Redesigning an antibody against a NifU family protein

The target was a bacterial NifU family protein, with this sequence: MGEVLSKEDLVREFLESIKPALLRHEGDVELHKIEDNVIYLKFNGACVDCNVRPESMFPMLKMMLMNKFPWVKDVVDLTV

The starting antibody Fv, VH and VL, was this: VH: EVQLQQSGPELVKPGASVKMSCKASGYEFTHYLMHWVKQKPGQGLEWIGYINPEKGTAKYNEKFKGKATLTSDKSSSTAYMELSSLASEDSAVYYCARDGDTPDEYYWGQGTLVTVSA VL: NIMMTQSPSSLAVSAGEKVTMSCKSSQSLLFEEFGINFLAWYQQKPGQSPKLLIYWGSTRKSGVPDRFTGSGSGTDFTLTISSVQAEDLAVYYCHQPLWDDTFGGGTKLEIK

Predicted structure:
């Protein structure tokens, strides 16, 4: 390996790994940006307007990301 | 290529302390937690804890609080574990292990054998 | 702390036989909104470091043979090897990675 993966690359790889679980809700998530060690996410698809996203799906994803990556200060849901 | 190179075997007397190292290469050291795992010969795996190399903070299995001390050095990409007040039950192979790319996966070091002998 | 209990502690079978081993956790490992059980199965062959077989309860890691199947949910999990081969001689561990990473005590599989 000649090049170290960026923080963005690592987060995108993680998000790809959980997409099968999100497809059960006909939803998708993408990395919008990382700024000052804060991850900004944007959800797409059918579950954008349902209460599952803000009440359980996003909080769980935030916990997974913060437990996975030592540098993460916060995770923000930009979907609105 | 991700590599975790652990320090060599230790033969120590009861009551002594030992500090072992795990040198990481092939990735950005502060992007992943570094875990430590104990395995006594012919026995199972016990999670000791992890070091957060970005923040310098450690988390411990309650069983190992007061026994193990986990630290790291960003500048050398090296994690350390010190074991204190060694007894015969501390004789084991100790692994460092980085979180892998697959969920719940680890990339393991080769292990450091610690033998506590009177 | 989450307790992880594996059974049996050891078993011996002939090549080609089906093997089933159990892992029980003291707390549910199911996160319902994702449909994910945070439970993995590791294989450790003699003289080697542990290798991931199954994650999220039932998902095989790339390259793991189809004869390995993880099943169960919540607190009760099973690893099944449908037709044991000689190279499957190993100790098998269940593992949960969330709070205090916890391994089960292991199930040693021997081939007669």
């Amino acid at each position: 390996m000649g090049e170290v993966l960026s923080k963005e690359d690592l987060v995108r790889e993680f998000l790809e790994s959980i997409k099968p679980a999100l497809l059960r809700h006909e939803g998708d998530v993408e990395l919008h940006k990382i700024e000052d060690n804060v991850i900004y996410l944007k959800f797409n698809g059918a579950c954008v307007d349902c209460n599952v996203r803000p009440e359980s799906m996003f909080p769980m994803l935030k916990m997974m990301l913060m437990n996975k990556f030592p540098w993460v200060k916060d995770v923000v849901d930009l979907t609105v | 290529e991700v590599q975790l190179q652990q320090s060599g075997p230790e033969l120590v007397k009861p009551g002594a302390s030992v500090k072992m190292s795990c040198k990481a290469s092939g990735y950005e050291f502060t992007h992943y937690l570094m875990h430590w795992v104990k395995q006594k010969p012919g026995q199972g795996l016990e999670w000791i804890g992890y070091i957060n190399p970005e923040k310098g903070t450690a988390k411990y299995n309650e069983k190992f609080k007061g026994k193990a001390t986990l630290t790291s050095d960003k500048s050398s990409s090296t994690a350390y574990m010190e074991l204190s007040s060694l007894a015969s039950e501390d004789s084991a192979v100790y692994y460092c292990a980085r979180d892998g790319d697959t969920p719940d996966e680890y990339y393991w070091g080769q292990g450091t054998l610690v033998t506590v002998s009177a | 702390n989450i307790m992880m209990t594996q059974s049996p502690s050891s078993l011996a079978v002939s090549a080609g036989e089906k093997v089933t081993m159990s892992c029980k956790s003291s707390q549910s490992l199911l996160f319902e909104e994702f449909g994910i059980n945070f439970l993995a199965w590791y294989q450790q062959k003699p003289g080697q470091s542990p290798k991931l077989l199954i994650y999220w309860g039932s998902t095989r890691k790339s390259g793991v043979p189809d004869r390995f199947t993880g099943s169960g949910s919540g607190t009760d999990f099973t690893l099944t090897i449908s037709s044991v081969q000689a190279e499957d001689l190993a100790v098998y561990y269940c593992h949960q990675p969330l709070w205090d990473d916890t391994f089960g005590g292991g199930t040693k599989l021997e081939i007669k």

Every structure and binding effect described here was predicted by computer, and none was measured in a laboratory.

Round one changed VH Glu54 to Tyr, numbering sequentially along each chain. The glutamate had rested against the target's Pro70 and Trp71. Taken alone, this variant was predicted to bind more tightly than the start, and it became the running best. Tyrosine kept both contacts and added a hydrogen bond to target Asn37. Its flat ring probably suited the proline and tryptophan better than a carboxylate had.

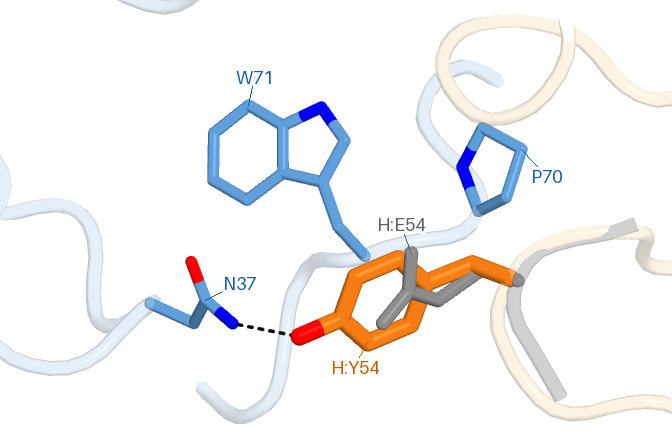
VH Glu54 to Tyr, with the old side chain gray, the new one orange, and target Asn37, Pro70 and Trp71 blue. Each close-up shows one of several predicted models, with close polar atoms joined by dashes; a bond that most other predictions lack is treated as absent in the text.

Round two changed VH Tyr32 to Ile, VH Leu33 to Lys and VH Pro53 to Phe. The tyrosine had touched target Leu10, the others target Pro70. The predicted effect on affinity was severely detrimental. No reliable bound structure emerged, so the blame could not be divided, though a charge on this nonpolar patch was one suspect.

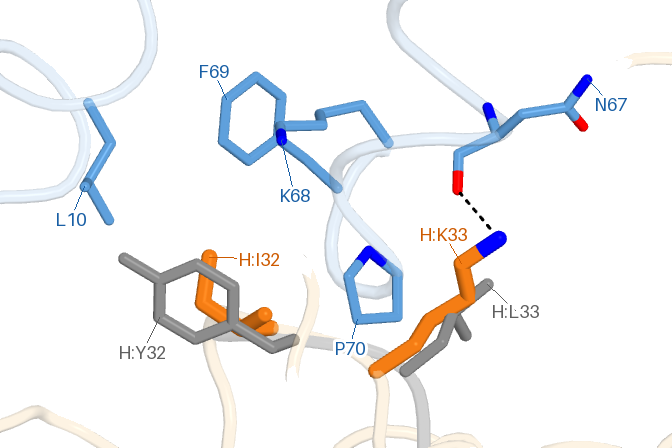
VH Leu33 to Lys and Tyr32 to Ile, with target Leu10 and Pro70.

Round three changed VH Asp101 to Tyr, VL Phe34 to Ile and VL Leu98 to Trp. On the target, the aspartate had grazed Lys68, the phenylalanine had contacted Ala21, Leu22, Arg24, Met57 and Met64, and the leucine had met Met63. Modelled binding afterwards improved, and all three were carried forward.

Tyrosine now reached the target's Leu10, Lys68 and Phe69, isoleucine let go of its Leu22, and tryptophan lay against its Met64 and Lys68. VH Asp99 also gained a salt bridge to that lysine. Broader nonpolar contact and this charge pair may have helped, but no single change could claim the credit.

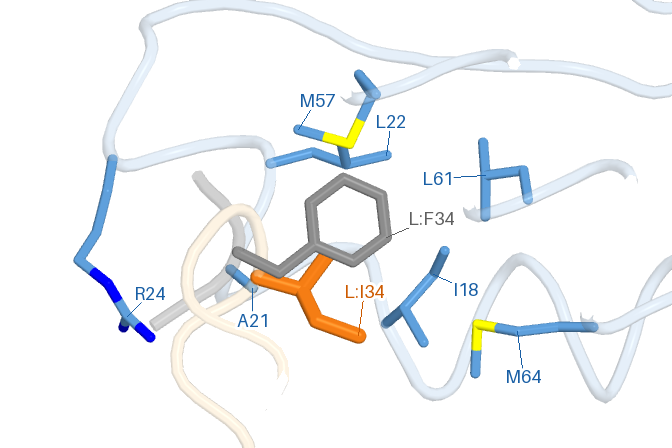
VL Phe34 to Ile, with target Ala21, Leu22, Arg24, Met57 and Met64.

Round four changed VH Gly26 to Leu, VH Glu28 to Gly and VL Glu33 to Asp. The first two had brushed target Glu3 and Val4, while the third had touched target Ser56 and Met57 and made a backbone hydrogen bond to target His25. Relative to the running best, the trio made a poorer predicted binder. The shorter aspartate lost target Met57, and VL Ile34 lost its backbone bond to target Arg24, either of which might have contributed.

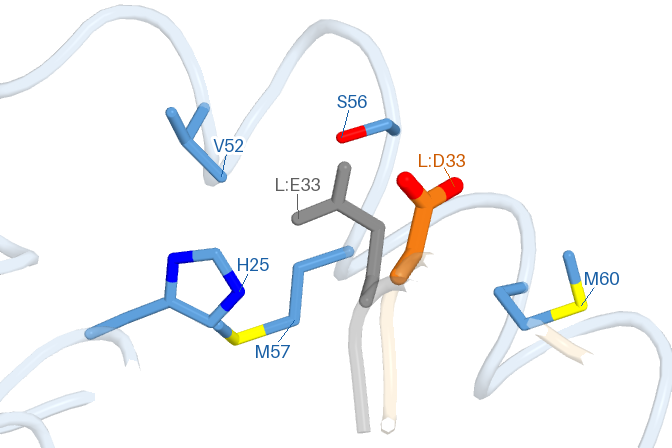
VL Glu33 to Asp, with target His25, Ser56 and Met57.

Consider round five, VL Phe31 to Tyr, at a ring that had sat among target Met60, Met63 and Met64. This change worsened predicted binding. Tyrosine hydrogen-bonded to the backbone of target Ser56 but kept only Met60 of those methionines. The new bond apparently did not repay the cost of placing a hydroxyl at this greasy patch.

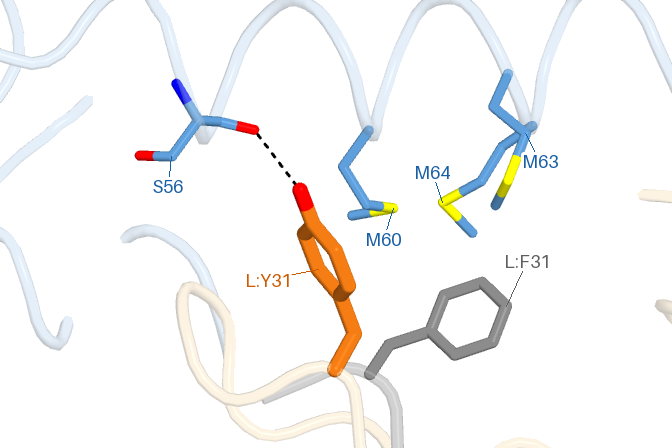
VL Phe31 to Tyr, with target Ser56, Met60, Met63 and Met64.

Round six changed VH Tyr54 to Thr, where the tyrosine had engaged target Asn37, Pro70 and Trp71. On its own, this variant was expected to bind less tightly than the running best. Threonine still touched the proline and tryptophan but lost the hydrogen bond, and it probably covered them less well than a ring.

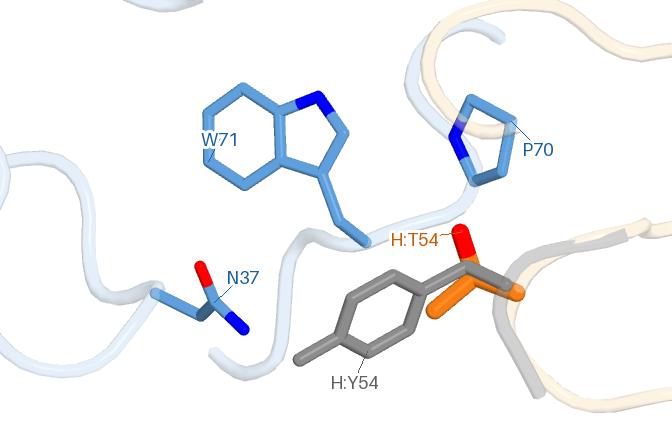
VH Tyr54 to Thr, with target Asn37, Pro70 and Trp71.

Round seven changed VH Glu28 to Tyr, VH Tyr32 to Phe and VL Ile36 to Met. The old residues had, respectively, skimmed target Val4, leaned on target Leu10 and skimmed target Ile18. The computed effect on affinity was detrimental. Yet tyrosine settled against the target's Val4 and Leu5, phenylalanine kept its Leu10, and methionine reached its Ile18 and Ala21. These contacts did not explain the decline.

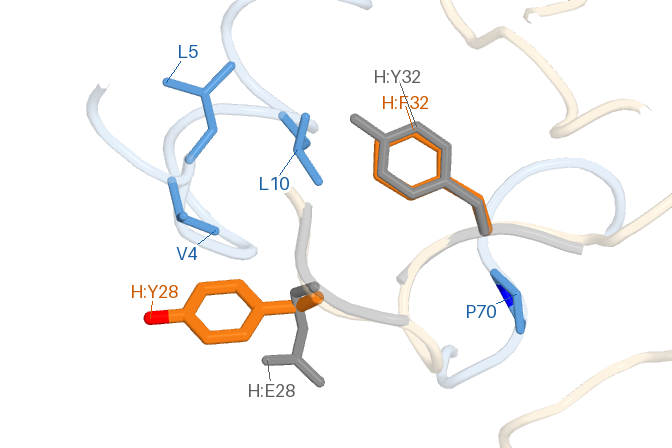
VH Tyr32 to Phe and Glu28 to Tyr, with target Val4, Leu5 and Leu10.

Round eight changed VL Pro97 to Arg, where the proline had only grazed target Lys68. Predicted binding afterwards was greatly reduced. Arginine found no lasting partner on the target, and the lysine lost both its salt bridge to VH Asp99 and its contact with VH Tyr101. A second positive charge plausibly disrupted that site.

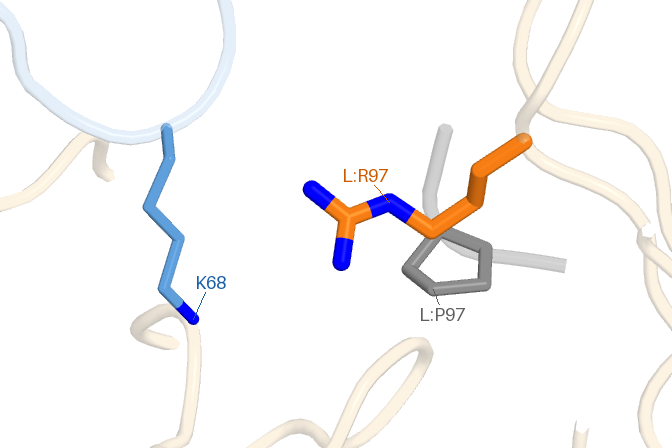
VL Pro97 to Arg, with target Lys68.

Round nine changed VH Tyr32 to Val, VH Tyr101 to Arg and VL Gly35 to Pro. Both tyrosines had touched target Leu10, the second also target Lys68 and Phe69, and the glycine had brushed target Arg24. Against the running best, this made a poorer modelled binder. Proline gained contact with that target arginine, but both new VH residues made only glancing contacts. Lost nonpolar packing and a positive charge near the lysine were plausible causes.

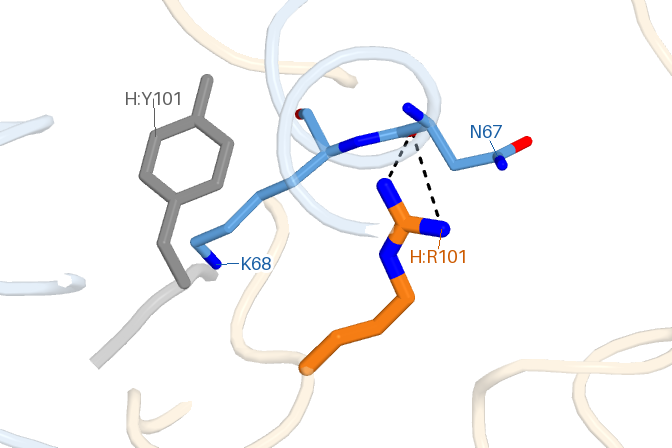
VH Tyr101 to Arg, with the old binder laid onto the new pose beside target Asn67 and Lys68.

Take round ten, VH Tyr101 to Val, which removed the ring lying against target Leu10, Lys68 and Phe69. It improved predicted binding and gave a new running best. Valine nestled against target Phe14 and Phe69, and VH Asp104 gained a salt bridge to target Lys68. A compact nonpolar side chain seemingly fitted the phenylalanines while letting a second aspartate reach the lysine.

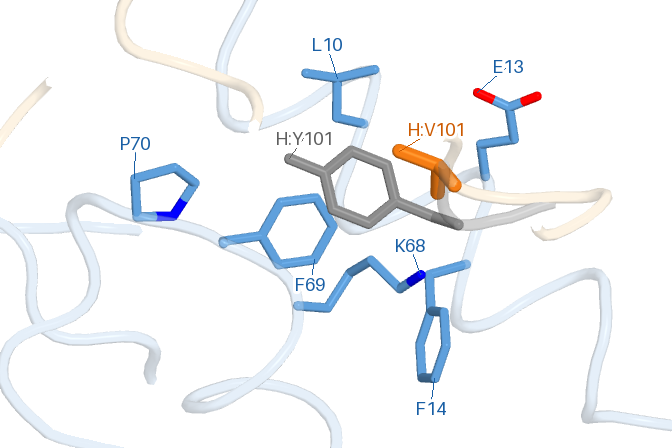
VH Tyr101 to Val, with target Leu10, Phe14, Lys68 and Phe69.

Round eleven changed VL Trp56 to Phe, where the tryptophan had touched target Ser17. Taken alone, the variant was predicted to bind about as tightly as the running best, and it was not kept. Phenylalanine reached target Ile18, Ala21 and Met64, but VH His31 lost target Leu5 and Ser6, so gains and losses may have cancelled.

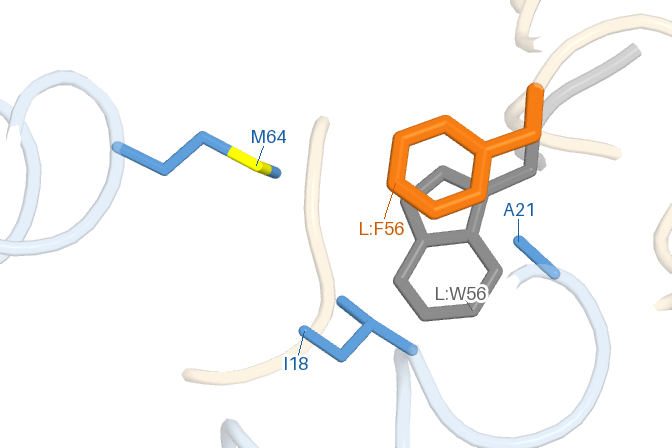
VL Trp56 to Phe, with the old binder laid onto the new pose beside target Ile18, Ala21 and Met64.

Round twelve changed VH Gly26 to Ile, VH Tyr54 to Val and VL Ile34 to Val. The glycine had lacked a stable contact, the tyrosine had held target Asn37, Pro70 and Trp71, and the isoleucine target Ala21 and Met64. The expected effect on affinity was detrimental. VH Ile26 found no partner, VH Val54 lost the hydrogen bond, and VL Val34 shifted to target His25, Ser56, Met57 and Met60. Round six made the missing ring a reasonable suspect.

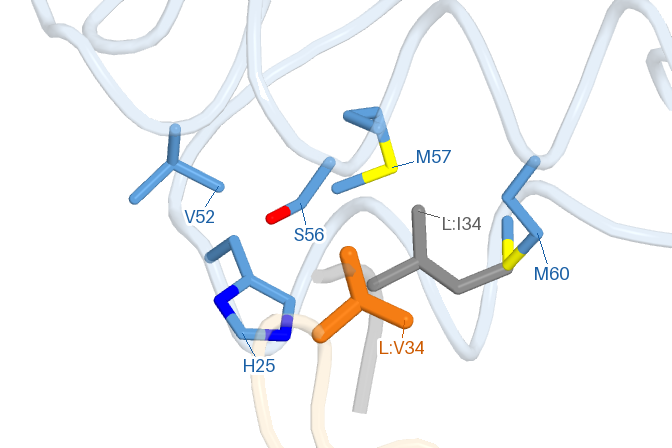
VL Ile34 to Val, with the old binder laid onto the new pose beside target His25, Ser56, Met57 and Met60.

Round thirteen changed VH Tyr54 to Arg, again beside target Asn37, Pro70 and Trp71. Computed binding afterwards fell sharply. There was no trustworthy complex to inspect, but a flexible, charged side chain presumably replaced the ring poorly.

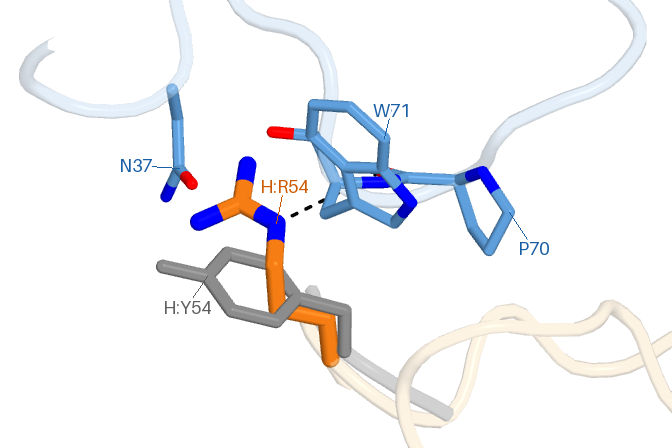
VH Tyr54 to Arg, with target Asn37, Pro70 and Trp71.

Round fourteen changed VH Gly26 to Ala, VH Tyr54 to Phe and VL Glu33 to Leu. The glycine had no steady partner, the tyrosine had its usual three, and the glutamate had contacted target His25, Ser56, Met57 and Met60. Relative to the running best, this made a roughly equivalent predicted binder, which was not adopted. Alanine stayed unengaged, leucine kept the glutamate's contacts, and phenylalanine lost only the bond to target Asn37. That suggested the ring mattered more than its hydroxyl, although the other changes could have masked a cost.

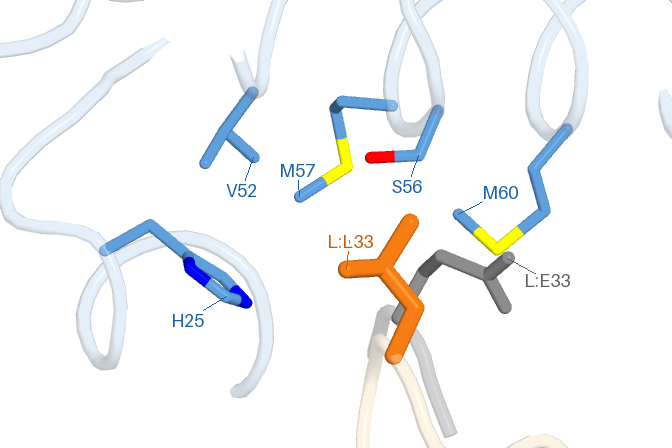
VL Glu33 to Leu, with target His25, Ser56, Met57 and Met60.

Now consider round fifteen, VH Asp99 to Arg, at a residue that had formed a salt bridge with target Lys68. It greatly worsened predicted binding. The antibody could not be placed with confidence, most likely because an attraction had become a repulsion.

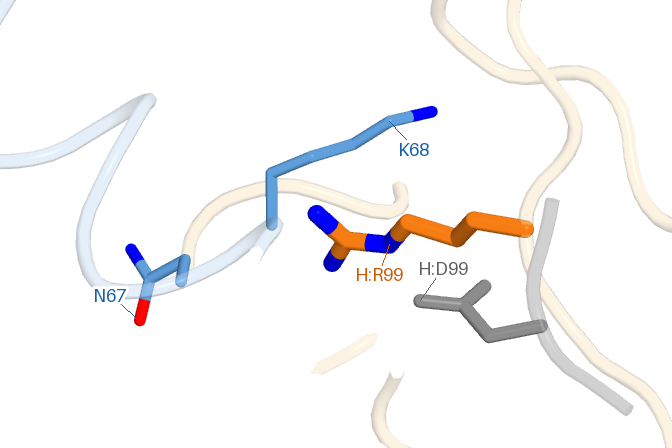
VH Asp99 to Arg, with target Asn67 and Lys68.

Round sixteen changed VL Phe31 to Leu, where the ring had rested on target Met60 and Met64. By itself, this variant was expected to bind about as tightly as the running best, which stayed in place. Leucine kept only the first methionine. Set beside round five, this implied that staying nonpolar mattered more here than being aromatic.

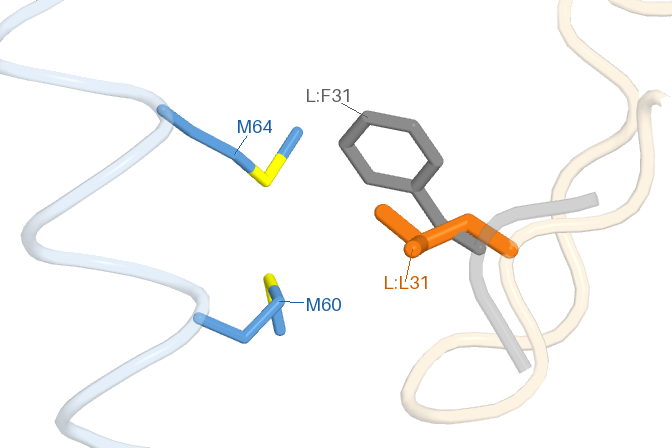
VL Phe31 to Leu, with target Met60 and Met64.

Round seventeen changed VH Asn52 to Tyr. The asparagine had lain against target Pro70 and hydrogen-bonded to its backbone. The modelled effect on affinity was strongly detrimental. No dependable complex resulted, and the bulky ring perhaps could neither fit that space nor reproduce the bond.

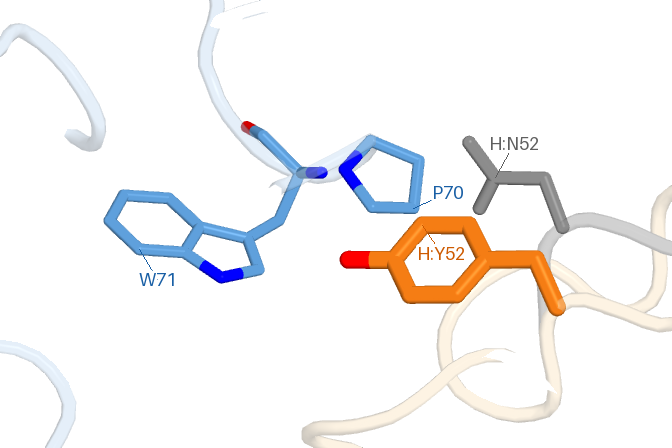
VH Asn52 to Tyr, with target Pro70 and Trp71.

Round eighteen changed VL Trp98 to Leu, restoring the starting residue where tryptophan had touched target Met64, Asn67 and Lys68. Predicted binding afterwards was essentially unchanged, and the tryptophan stayed. Leucine made no persistent contact, so the tryptophan's contacts apparently added little in this setting.

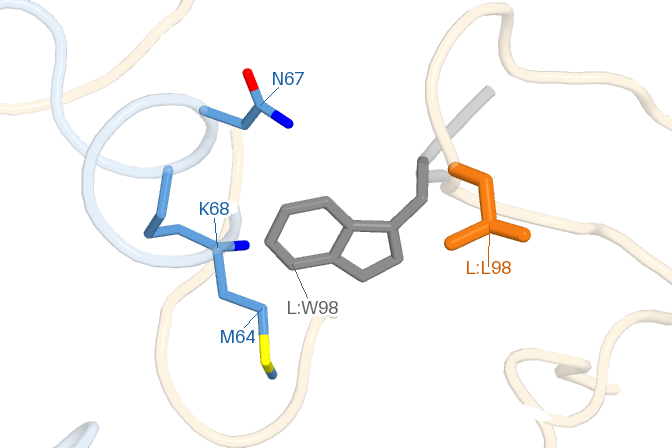
VL Trp98 to Leu, with target Met64, Asn67 and Lys68.

The overall best was the design from round ten, predicted to bind far better than the start. It carried VH Glu54 to Tyr, VH Asp101 to Val, VL Phe34 to Ile and VL Leu98 to Trp, giving this sequence: VH: EVQLQQSGPELVKPGASVKMSCKASGYEFTHYLMHWVKQKPGQGLEWIGYINPYKGTAKYNEKFKGKATLTSDKSSSTAYMELSSLASEDSAVYYCARDGVTPDEYYWGQGTLVTVSA VL: NIMMTQSPSSLAVSAGEKVTMSCKSSQSLLFEEIGINFLAWYQQKPGQSPKLLIYWGSTRKSGVPDRFTGSGSGTDFTLTISSVQAEDLAVYYCHQPWWDDTFGGGTKLEIK

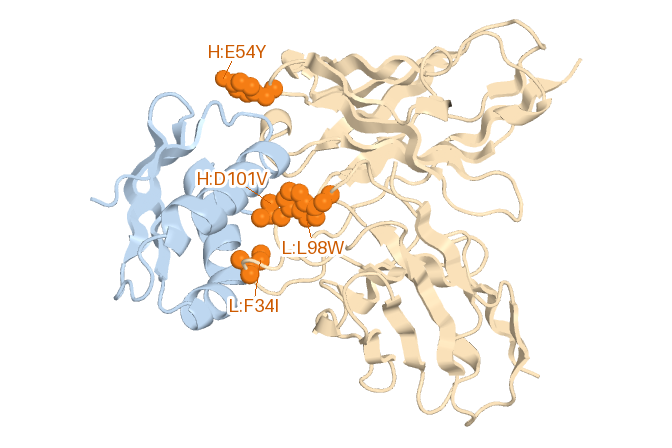
The whole final complex, with the target pale blue, the binder pale orange, and side chains that differ from the start as orange spheres.

So what did this target want? The predictions favored acidic partners for its Lys68, supplied by VH Asp99 and Asp104, and a compact nonpolar residue at VH 101 against its Phe14 and Phe69. Around its Pro70 and Trp71, they favored an aromatic ring at VH 54 and the small, hydrogen-bonding VH Asn52. Its Met60 and Met64 suited a nonpolar side chain at VL 31, while VL 56 and VL 98 tolerated smaller hydrophobic residues.

The predictions argued against positive charge near target Lys68, bulk at VH 52, a small or charged residue at VH 54, and a hydroxyl on the ring at VL 31. Every variant replacing VH Tyr32 also fared worse, though always alongside other changes. Extra contacts alone did not guarantee better predicted binding.